# Reading a nanobody interface, mutation by mutation

The target is proteic killer suppression protein.

Target sequence: MIKSFADKQTQELYSKGKSKKFPADVAPRAARKLEYVDLAVQLEDLKVPPGNRLHPLSGNRQGQHAISINDQWRICFRFEDGDAYEVEVCDYH

Starting nanobody sequence: QVQLVESGGGLVQAGGSLRLSCAASGSISSFLYMGWYRQAPGKQRELVAAIHIKGNIRYADSVKGRFTLSRDNAKNTVYLQMNSLKPEDTAVYYCNVDDVGSYWGQGTQVTVSS

Predicted structure:
């Protein structure tokens, strides 16, 4: 389950299902994938569908994972003991 | 297109049991999640239980240990066994199938009297 968000924009998108702070084509897809992060009981659940492209992050995001929303946007999070922390919808840089 | 047929709701005394069923029909080849949500009057719809395509089950904390989700893969059907029912479990229960799109049943009323 999601236990914390890294920012208010992601929290608003998740609780309301919409947000004007994200592109109109990104927000609904992001909200749906946030729900998958909430439902996951283990990290491997998020390997499906393959388009999630679940992968660990490195550098200043060491210990985090990401799933893709599209080529430009992803959801980053820490996953510990069946729960997700510091959940963030962010663009690639 | 997926069609969902829900059954098993009704009126029951506190401490009693009910079993909900939801059959998915149509041309669904696989679905990522199948399960149940509920909505009480004046509240937002909330998760009850969902089963992942790989078989893992997420339960809401409020129902854990009292409700059991199960699936018949051959029939694309999920069952929600609800035991030790409480008045706070009173809600409309919606079946949900999530694949490429999200599909919802019409809902079945569960009423738990004290």

Nothing here is measured in a laboratory: structures and outcomes alike are computed predictions.

## CDR2 and CDR3

The first design combines R58G and V100I, numbered sequentially along the nanobody. Binder R58 lies against target M1, L39 and V41 and hydrogen-bonds to the backbone of A40 and G82, while V100 bonds through its own backbone to target R32. Is the pair predicted to be deleterious to binding? Yes, severely, and no reliable pose emerges. Losing arginine's broad contacts is a plausible cause. The starting design remains the reference, the best so far, on which each new design builds.

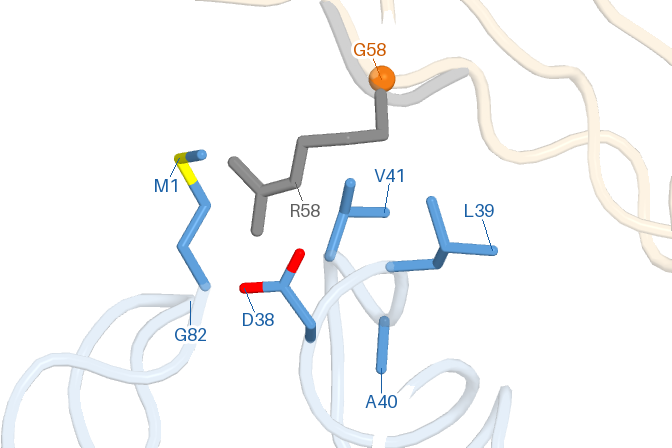
R58G overlaid on the earlier pose, with the old side chain gray, the new residue orange and target residues, including M1, L39 and V41, blue. Throughout, dashed lines are the polar contacts of just the one model drawn; the text follows the consensus of the predictions, so the two can differ.

Next come D98G and D99V. Binder D98 forms a salt bridge with target R32 and a hydrogen bond with Y36; D99's backbone bonds to R32. Should these mutations raise or lower predicted binding? Lower it, most likely by a lot. The binder cannot be placed with confidence, perhaps because glycine supplies none of D98's side-chain interactions.

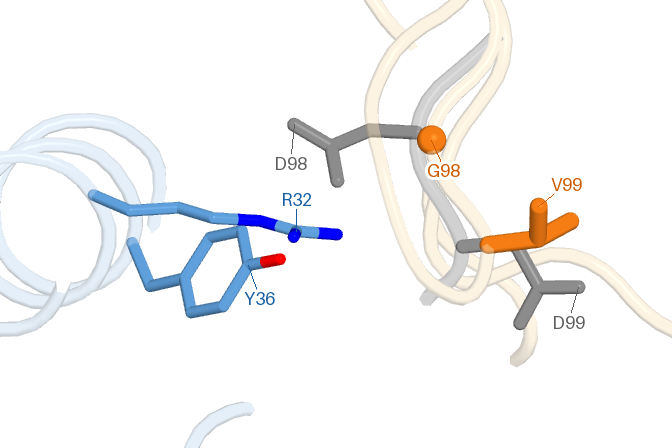
D98G and D99V overlaid on the earlier pose, beside target R32 and Y36.

S102R replaces a binder serine that only grazes target R32. The predicted verdict? Beneficial, and this becomes the reference. R102 forms a salt bridge with target E35, so the gain probably comes from a long, positive side chain reaching an acid that serine cannot.

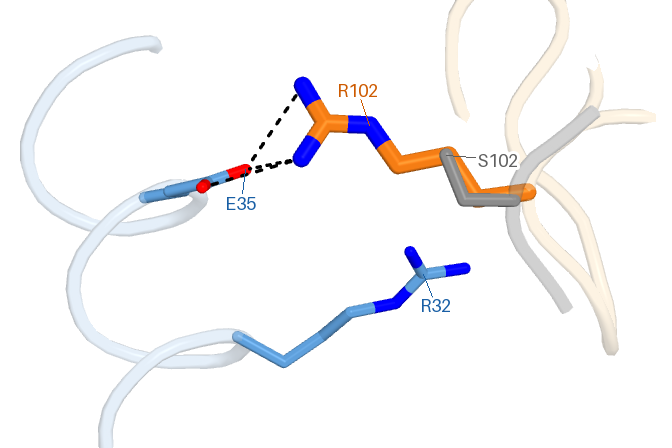
S102R with target R32 and E35.

V100E changes a valine that now only brushes target R32. Where does this design land relative to the reference? On par in the prediction, so it is not kept. E100 hydrogen-bonds to R32, but through its backbone, which may explain why the added charge brings little.

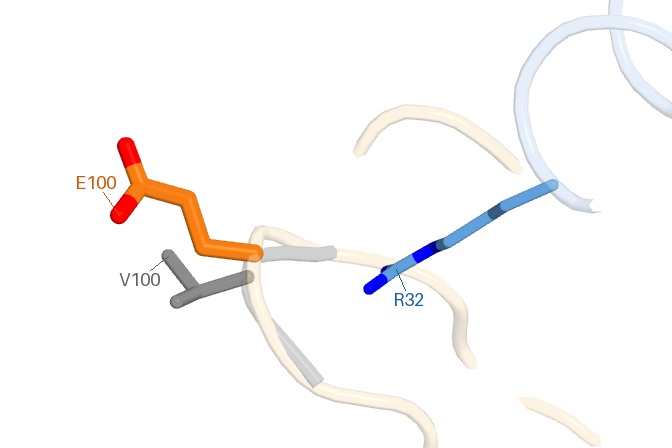
V100E with target R32.

## The surface around target Y36 and L39

Y33F removes the hydroxyl from a CDR1 tyrosine resting against target Y36 and L39. Does the design lose predicted affinity? Yes, a great deal, and its pose becomes uncertain. The hydroxyl seems to matter, though the contacts show no hydrogen bond to explain why.

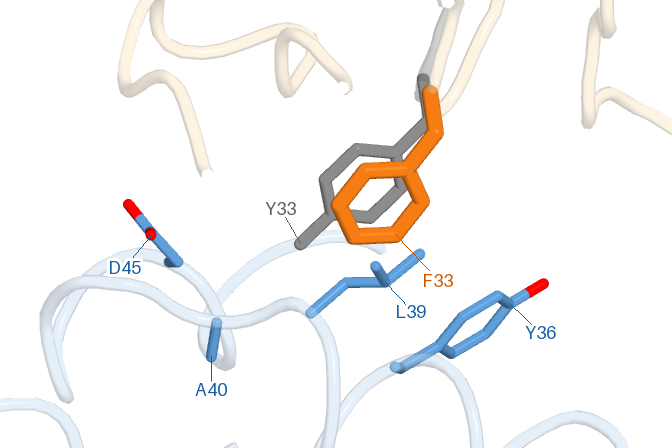
Y33F with target Y36, L39, A40 and D45.

L32V shortens a binder side chain touching target Y36, V48 and P49, while G101E replaces a glycine that skims target R32. Do they make the modelled association less stable? No, it becomes more stable, and both enter the reference. V32 keeps leucine's partners, and E101 still hardly meets R32. Binder H52 gains contact with target V48, and R58 trades its bonds to the target backbone at A40 and G82 for D38. A subtle reseating may be responsible, but neither mutation can be credited alone.

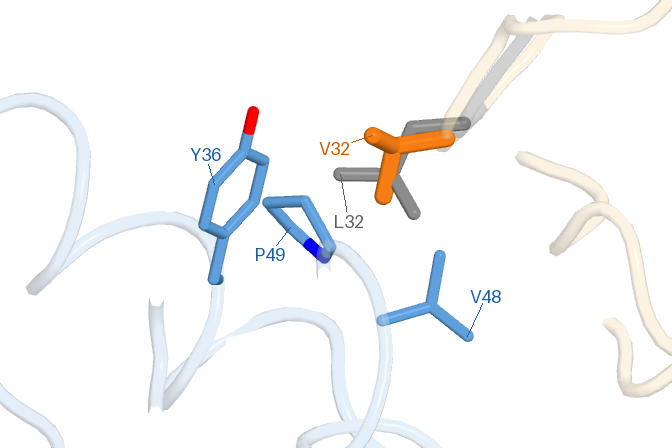
L32V with target Y36, V48 and P49.

Consider V32M with R58L. Binder V32 meets target Y36, V48 and P49; R58 covers target M1, L39 and V41 and now forms a salt bridge with D38. Is this pair expected to harm binding? Yes, badly, leaving no trustworthy pose. Leucine cannot reproduce arginine's polar bonds, and methionine may also fit poorly.

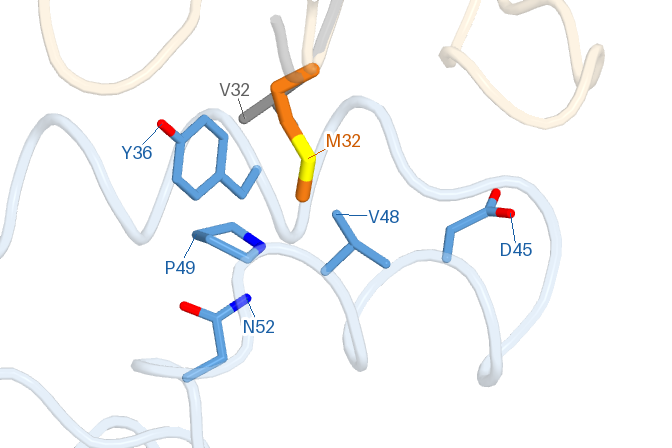
V32M with target Y36, D45, V48, P49 and N52.

Y33L replaces the ring against target Y36 and L39, and R58K changes the positive residue beside target M1, D38, L39 and V41. Would predicted binding rise or fall? It falls sharply. L33 keeps tyrosine's partners, and K58 retains the D38 salt bridge and L39 contact but loses M1 and V41. Binder L47 also leaves target L39. Poorer packing is a likely cause, from either mutation or both.

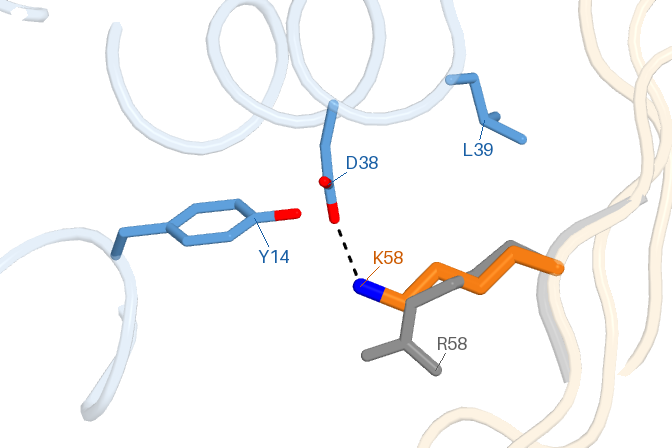
R58K with target Y14, D38 and L39, the old binder overlaid on the new pose.

N56T alters a binder residue hydrogen-bonded to target D45, and R58N shortens the one spanning target M1, D38, L39 and V41. What is the computed verdict? Strongly detrimental, with no dependable placement. Asparagine lacks arginine's reach and charge, and threonine may miss D45.

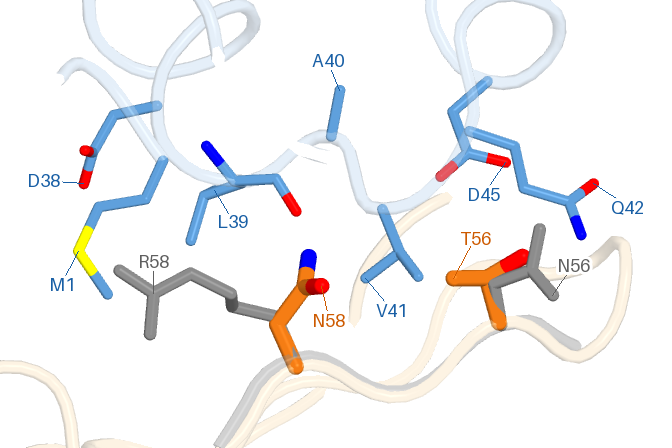
R58N and N56T overlaid on the earlier pose, near target D38, L39, V41 and D45.

V32N puts a polar group where valine touches target Y36, V48 and P49, and R58W puts a bulky ring where arginine pairs with target D38. Where does this design land? Far below the reference in the prediction, without a convincing pose. Burying an amide against a nonpolar patch could be costly, as could losing the salt bridge.

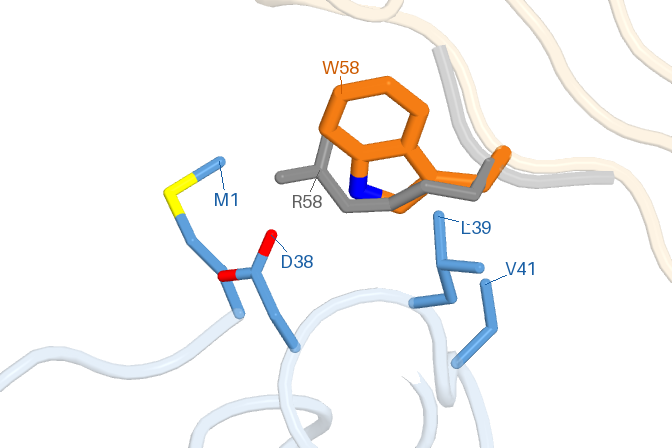
R58W overlaid on the earlier pose, near target M1, D38, L39 and V41.

Now Y33L comes alone, replacing the tyrosine against target Y36 and L39. Is predicted affinity lost? Yes, heavily. Leucine touches the same residues, but binder L47 parts from target L39, and binder H52 from target D45. A new bond from binder N56 to the L39 backbone does not compensate. Since phenylalanine also fares badly, the whole tyrosine may be needed to seat the binder.

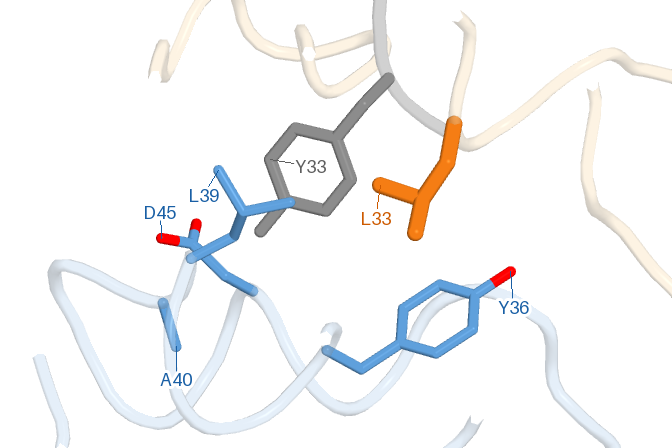
Y33L with target Y36, L39, A40 and D45.

## The loops along the target's helices

V32I enlarges the binder residue against target Y36, V48 and P49, and V100E changes one whose backbone bonds to target R32. Is the modelled association less stable? No, it is more stable, and both mutations join the reference. I32 keeps the same partners, while E100 keeps its bond and reaches target P49. Binder R58 regains its bonds to target A40 and G82, though D99 loses its bond to R32. V100E alone is neutral in an earlier background, so fuller packing by isoleucine, or the combination, may explain the gain.

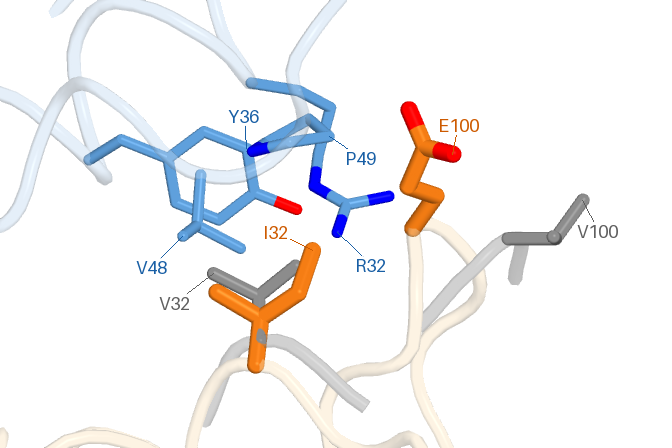
V32I and V100E with target R32, Y36, V48 and P49.

Take N56H with R102W. Binder N56 touches target Q42 and bonds to D45; R102 leans on target R32 and pairs with E35. Are these mutations deleterious to predicted binding? Yes. H56 keeps asparagine's contacts and adds target V41, while W102 lies against R32 and E35 without a salt bridge. That loss is the likelier cause, despite a regained bond from binder Y37 to E35, although R58 also releases target A40 and G82.

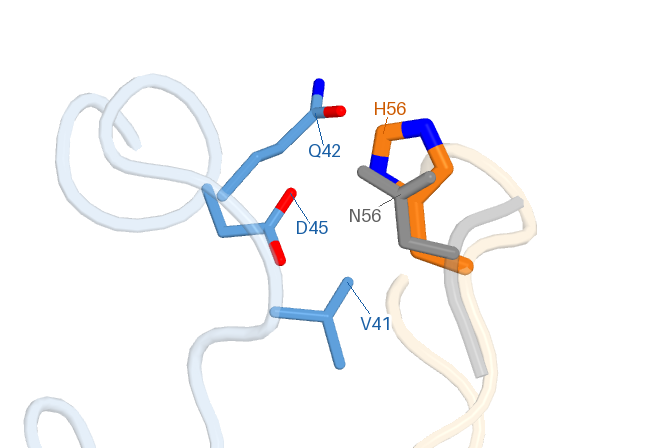
N56H with target V41, Q42 and D45.

R58H replaces the arginine bonded to target A40 and G82, and E100Y the glutamate touching target R32 and P49. Should they raise or lower computed binding? Lower it, and steeply. H58 still meets target M1, L39 and V41 but bonds to the backbone of D38 and L39 instead. Y100 keeps the R32 bond and swaps P49 for Y36, and binder I32 loses target V48. Keeping similar neighbours at position 58 is apparently not enough.

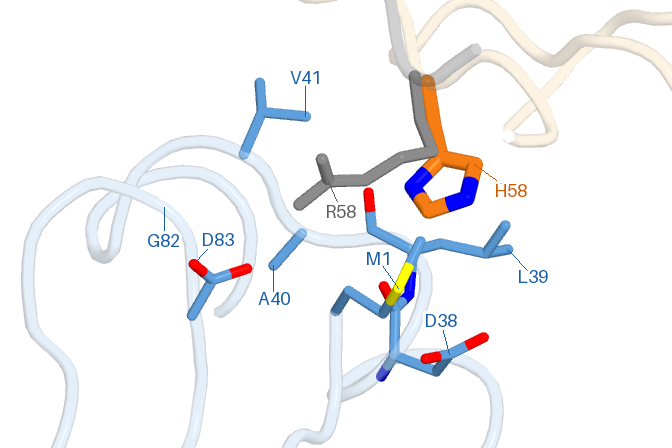
R58H with target residues including M1, D38, L39, A40, V41 and G82.

N56G and R58A trim the side chains that bond to target D45 and to A40 and G82, respectively. The predicted verdict? Highly detrimental, with no clear binding pose. Such small residues probably leave CDR2 with little grip.

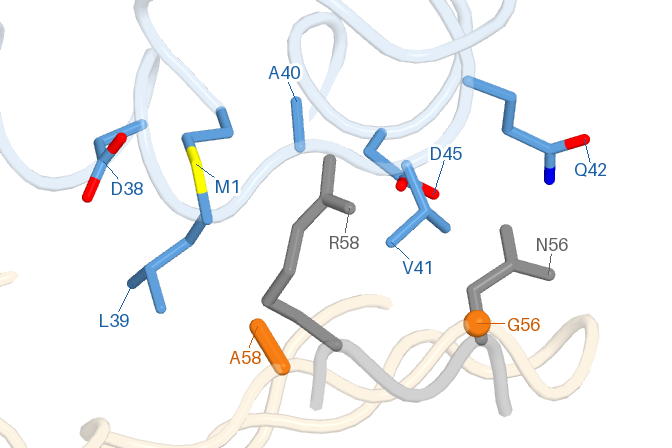
R58A and N56G overlaid on the earlier pose, near target L39, A40, V41 and D45.

R58M and D98L replace charged residues with nonpolar ones. Binder R58 bonds to target A40 and G82, and D98 to target R32 and Y36. Where is this design predicted to land? Far below the reference. M58 touches only target M1 and V41, and L98 only Y36. The lost polar bonds presumably outweigh a new salt bridge between binder E101 and target R32.

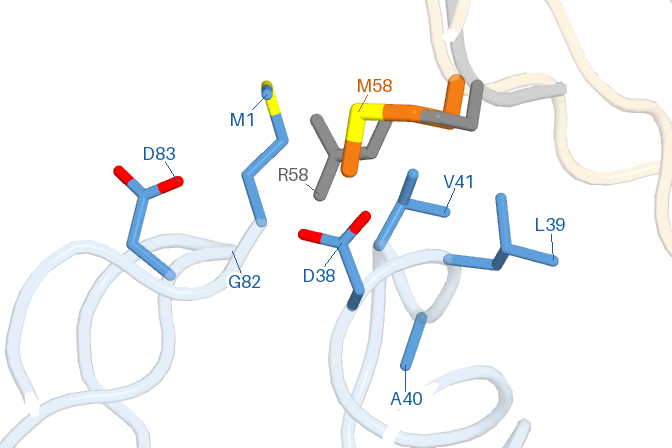
R58M with target residues including M1, L39, A40, V41 and G82.

E100H changes the residue touching target R32 and P49, and R102Q the one paired with target E35. Does the design lose predicted affinity? Yes. H100 preserves glutamate's contacts, but Q102 scarcely reaches R32 or E35. Binder Y37 again bonds to E35, apparently without making up for the salt bridge, though the charge change at position 100 may also contribute.

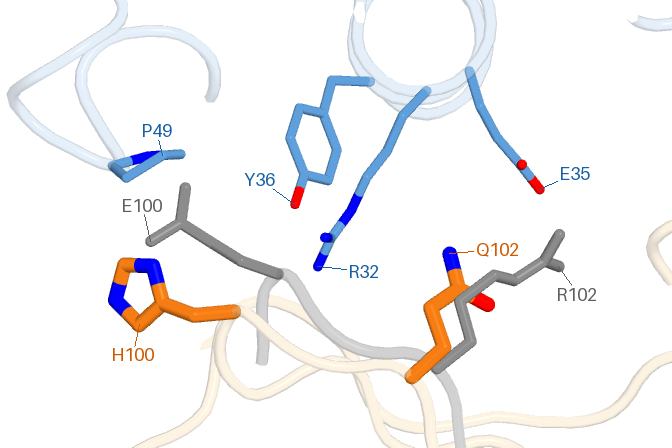
E100H and R102Q with target R32, E35, Y36 and P49.

R58G and R102G remove the side chains that meet target M1, L39 and V41 in one place and R32 and E35 in another. Does the modelled association become less stable? Yes, much less, and no credible pose remains. Both loops probably lose their anchoring.

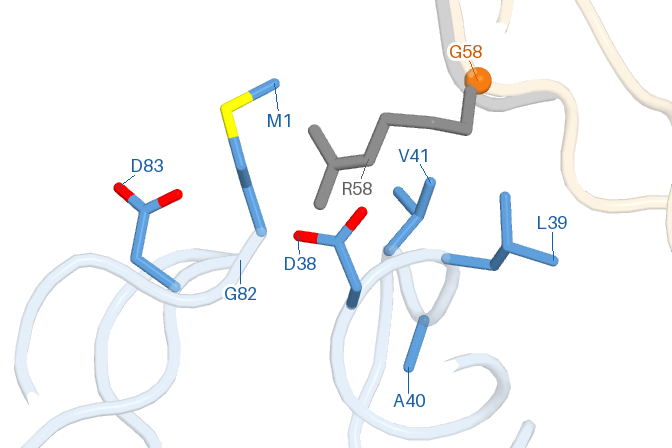
R58G overlaid on the earlier pose, near target M1, L39, A40, V41 and G82.

## The whole interface

The best design carries L32I, V100E, G101E and S102R, and is predicted to be far better than the start.

Its sequence: QVQLVESGGGLVQAGGSLRLSCAASGSISSFIYMGWYRQAPGKQRELVAAIHIKGNIRYADSVKGRFTLSRDNAKNTVYLQMNSLKPEDTAVYYCNVDDEERYWGQGTQVTVSS

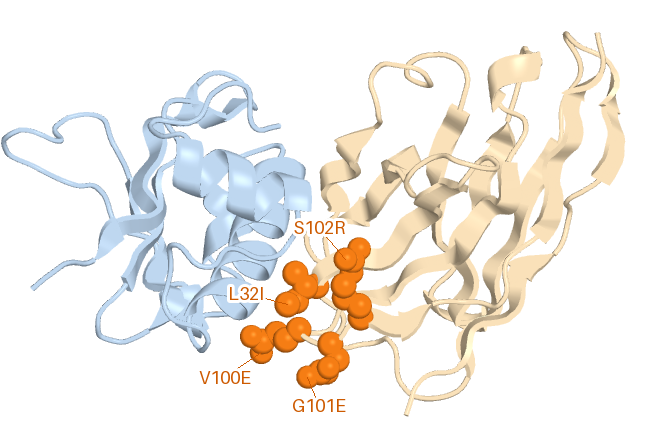
The final complex, with the target pale blue, the binder pale orange and side chains that differ from the start as orange spheres.

In CDR1, the predictions favor tyrosine at position 33, against target Y36 and L39, and a branched hydrophobic residue such as isoleucine at 32, against Y36, V48 and P49.

In CDR2, they favor arginine at 58, which combines nonpolar contact with hydrogen bonds to the target backbone. Every design replacing it fares far worse, though each also carries another mutation. Nearby, binder H52 and N56 supply hydrogen bonds to target D45.

In CDR3, they favor complementary charges: D98 facing target R32, and R102 facing target E35, the only gain traced to a single mutation. Glutamates at 100 and 101 are accommodated, with no benefit shown on their own. The changes to avoid are substituting Y33 or R58, even conservatively, and stripping the charge from 98 or 102.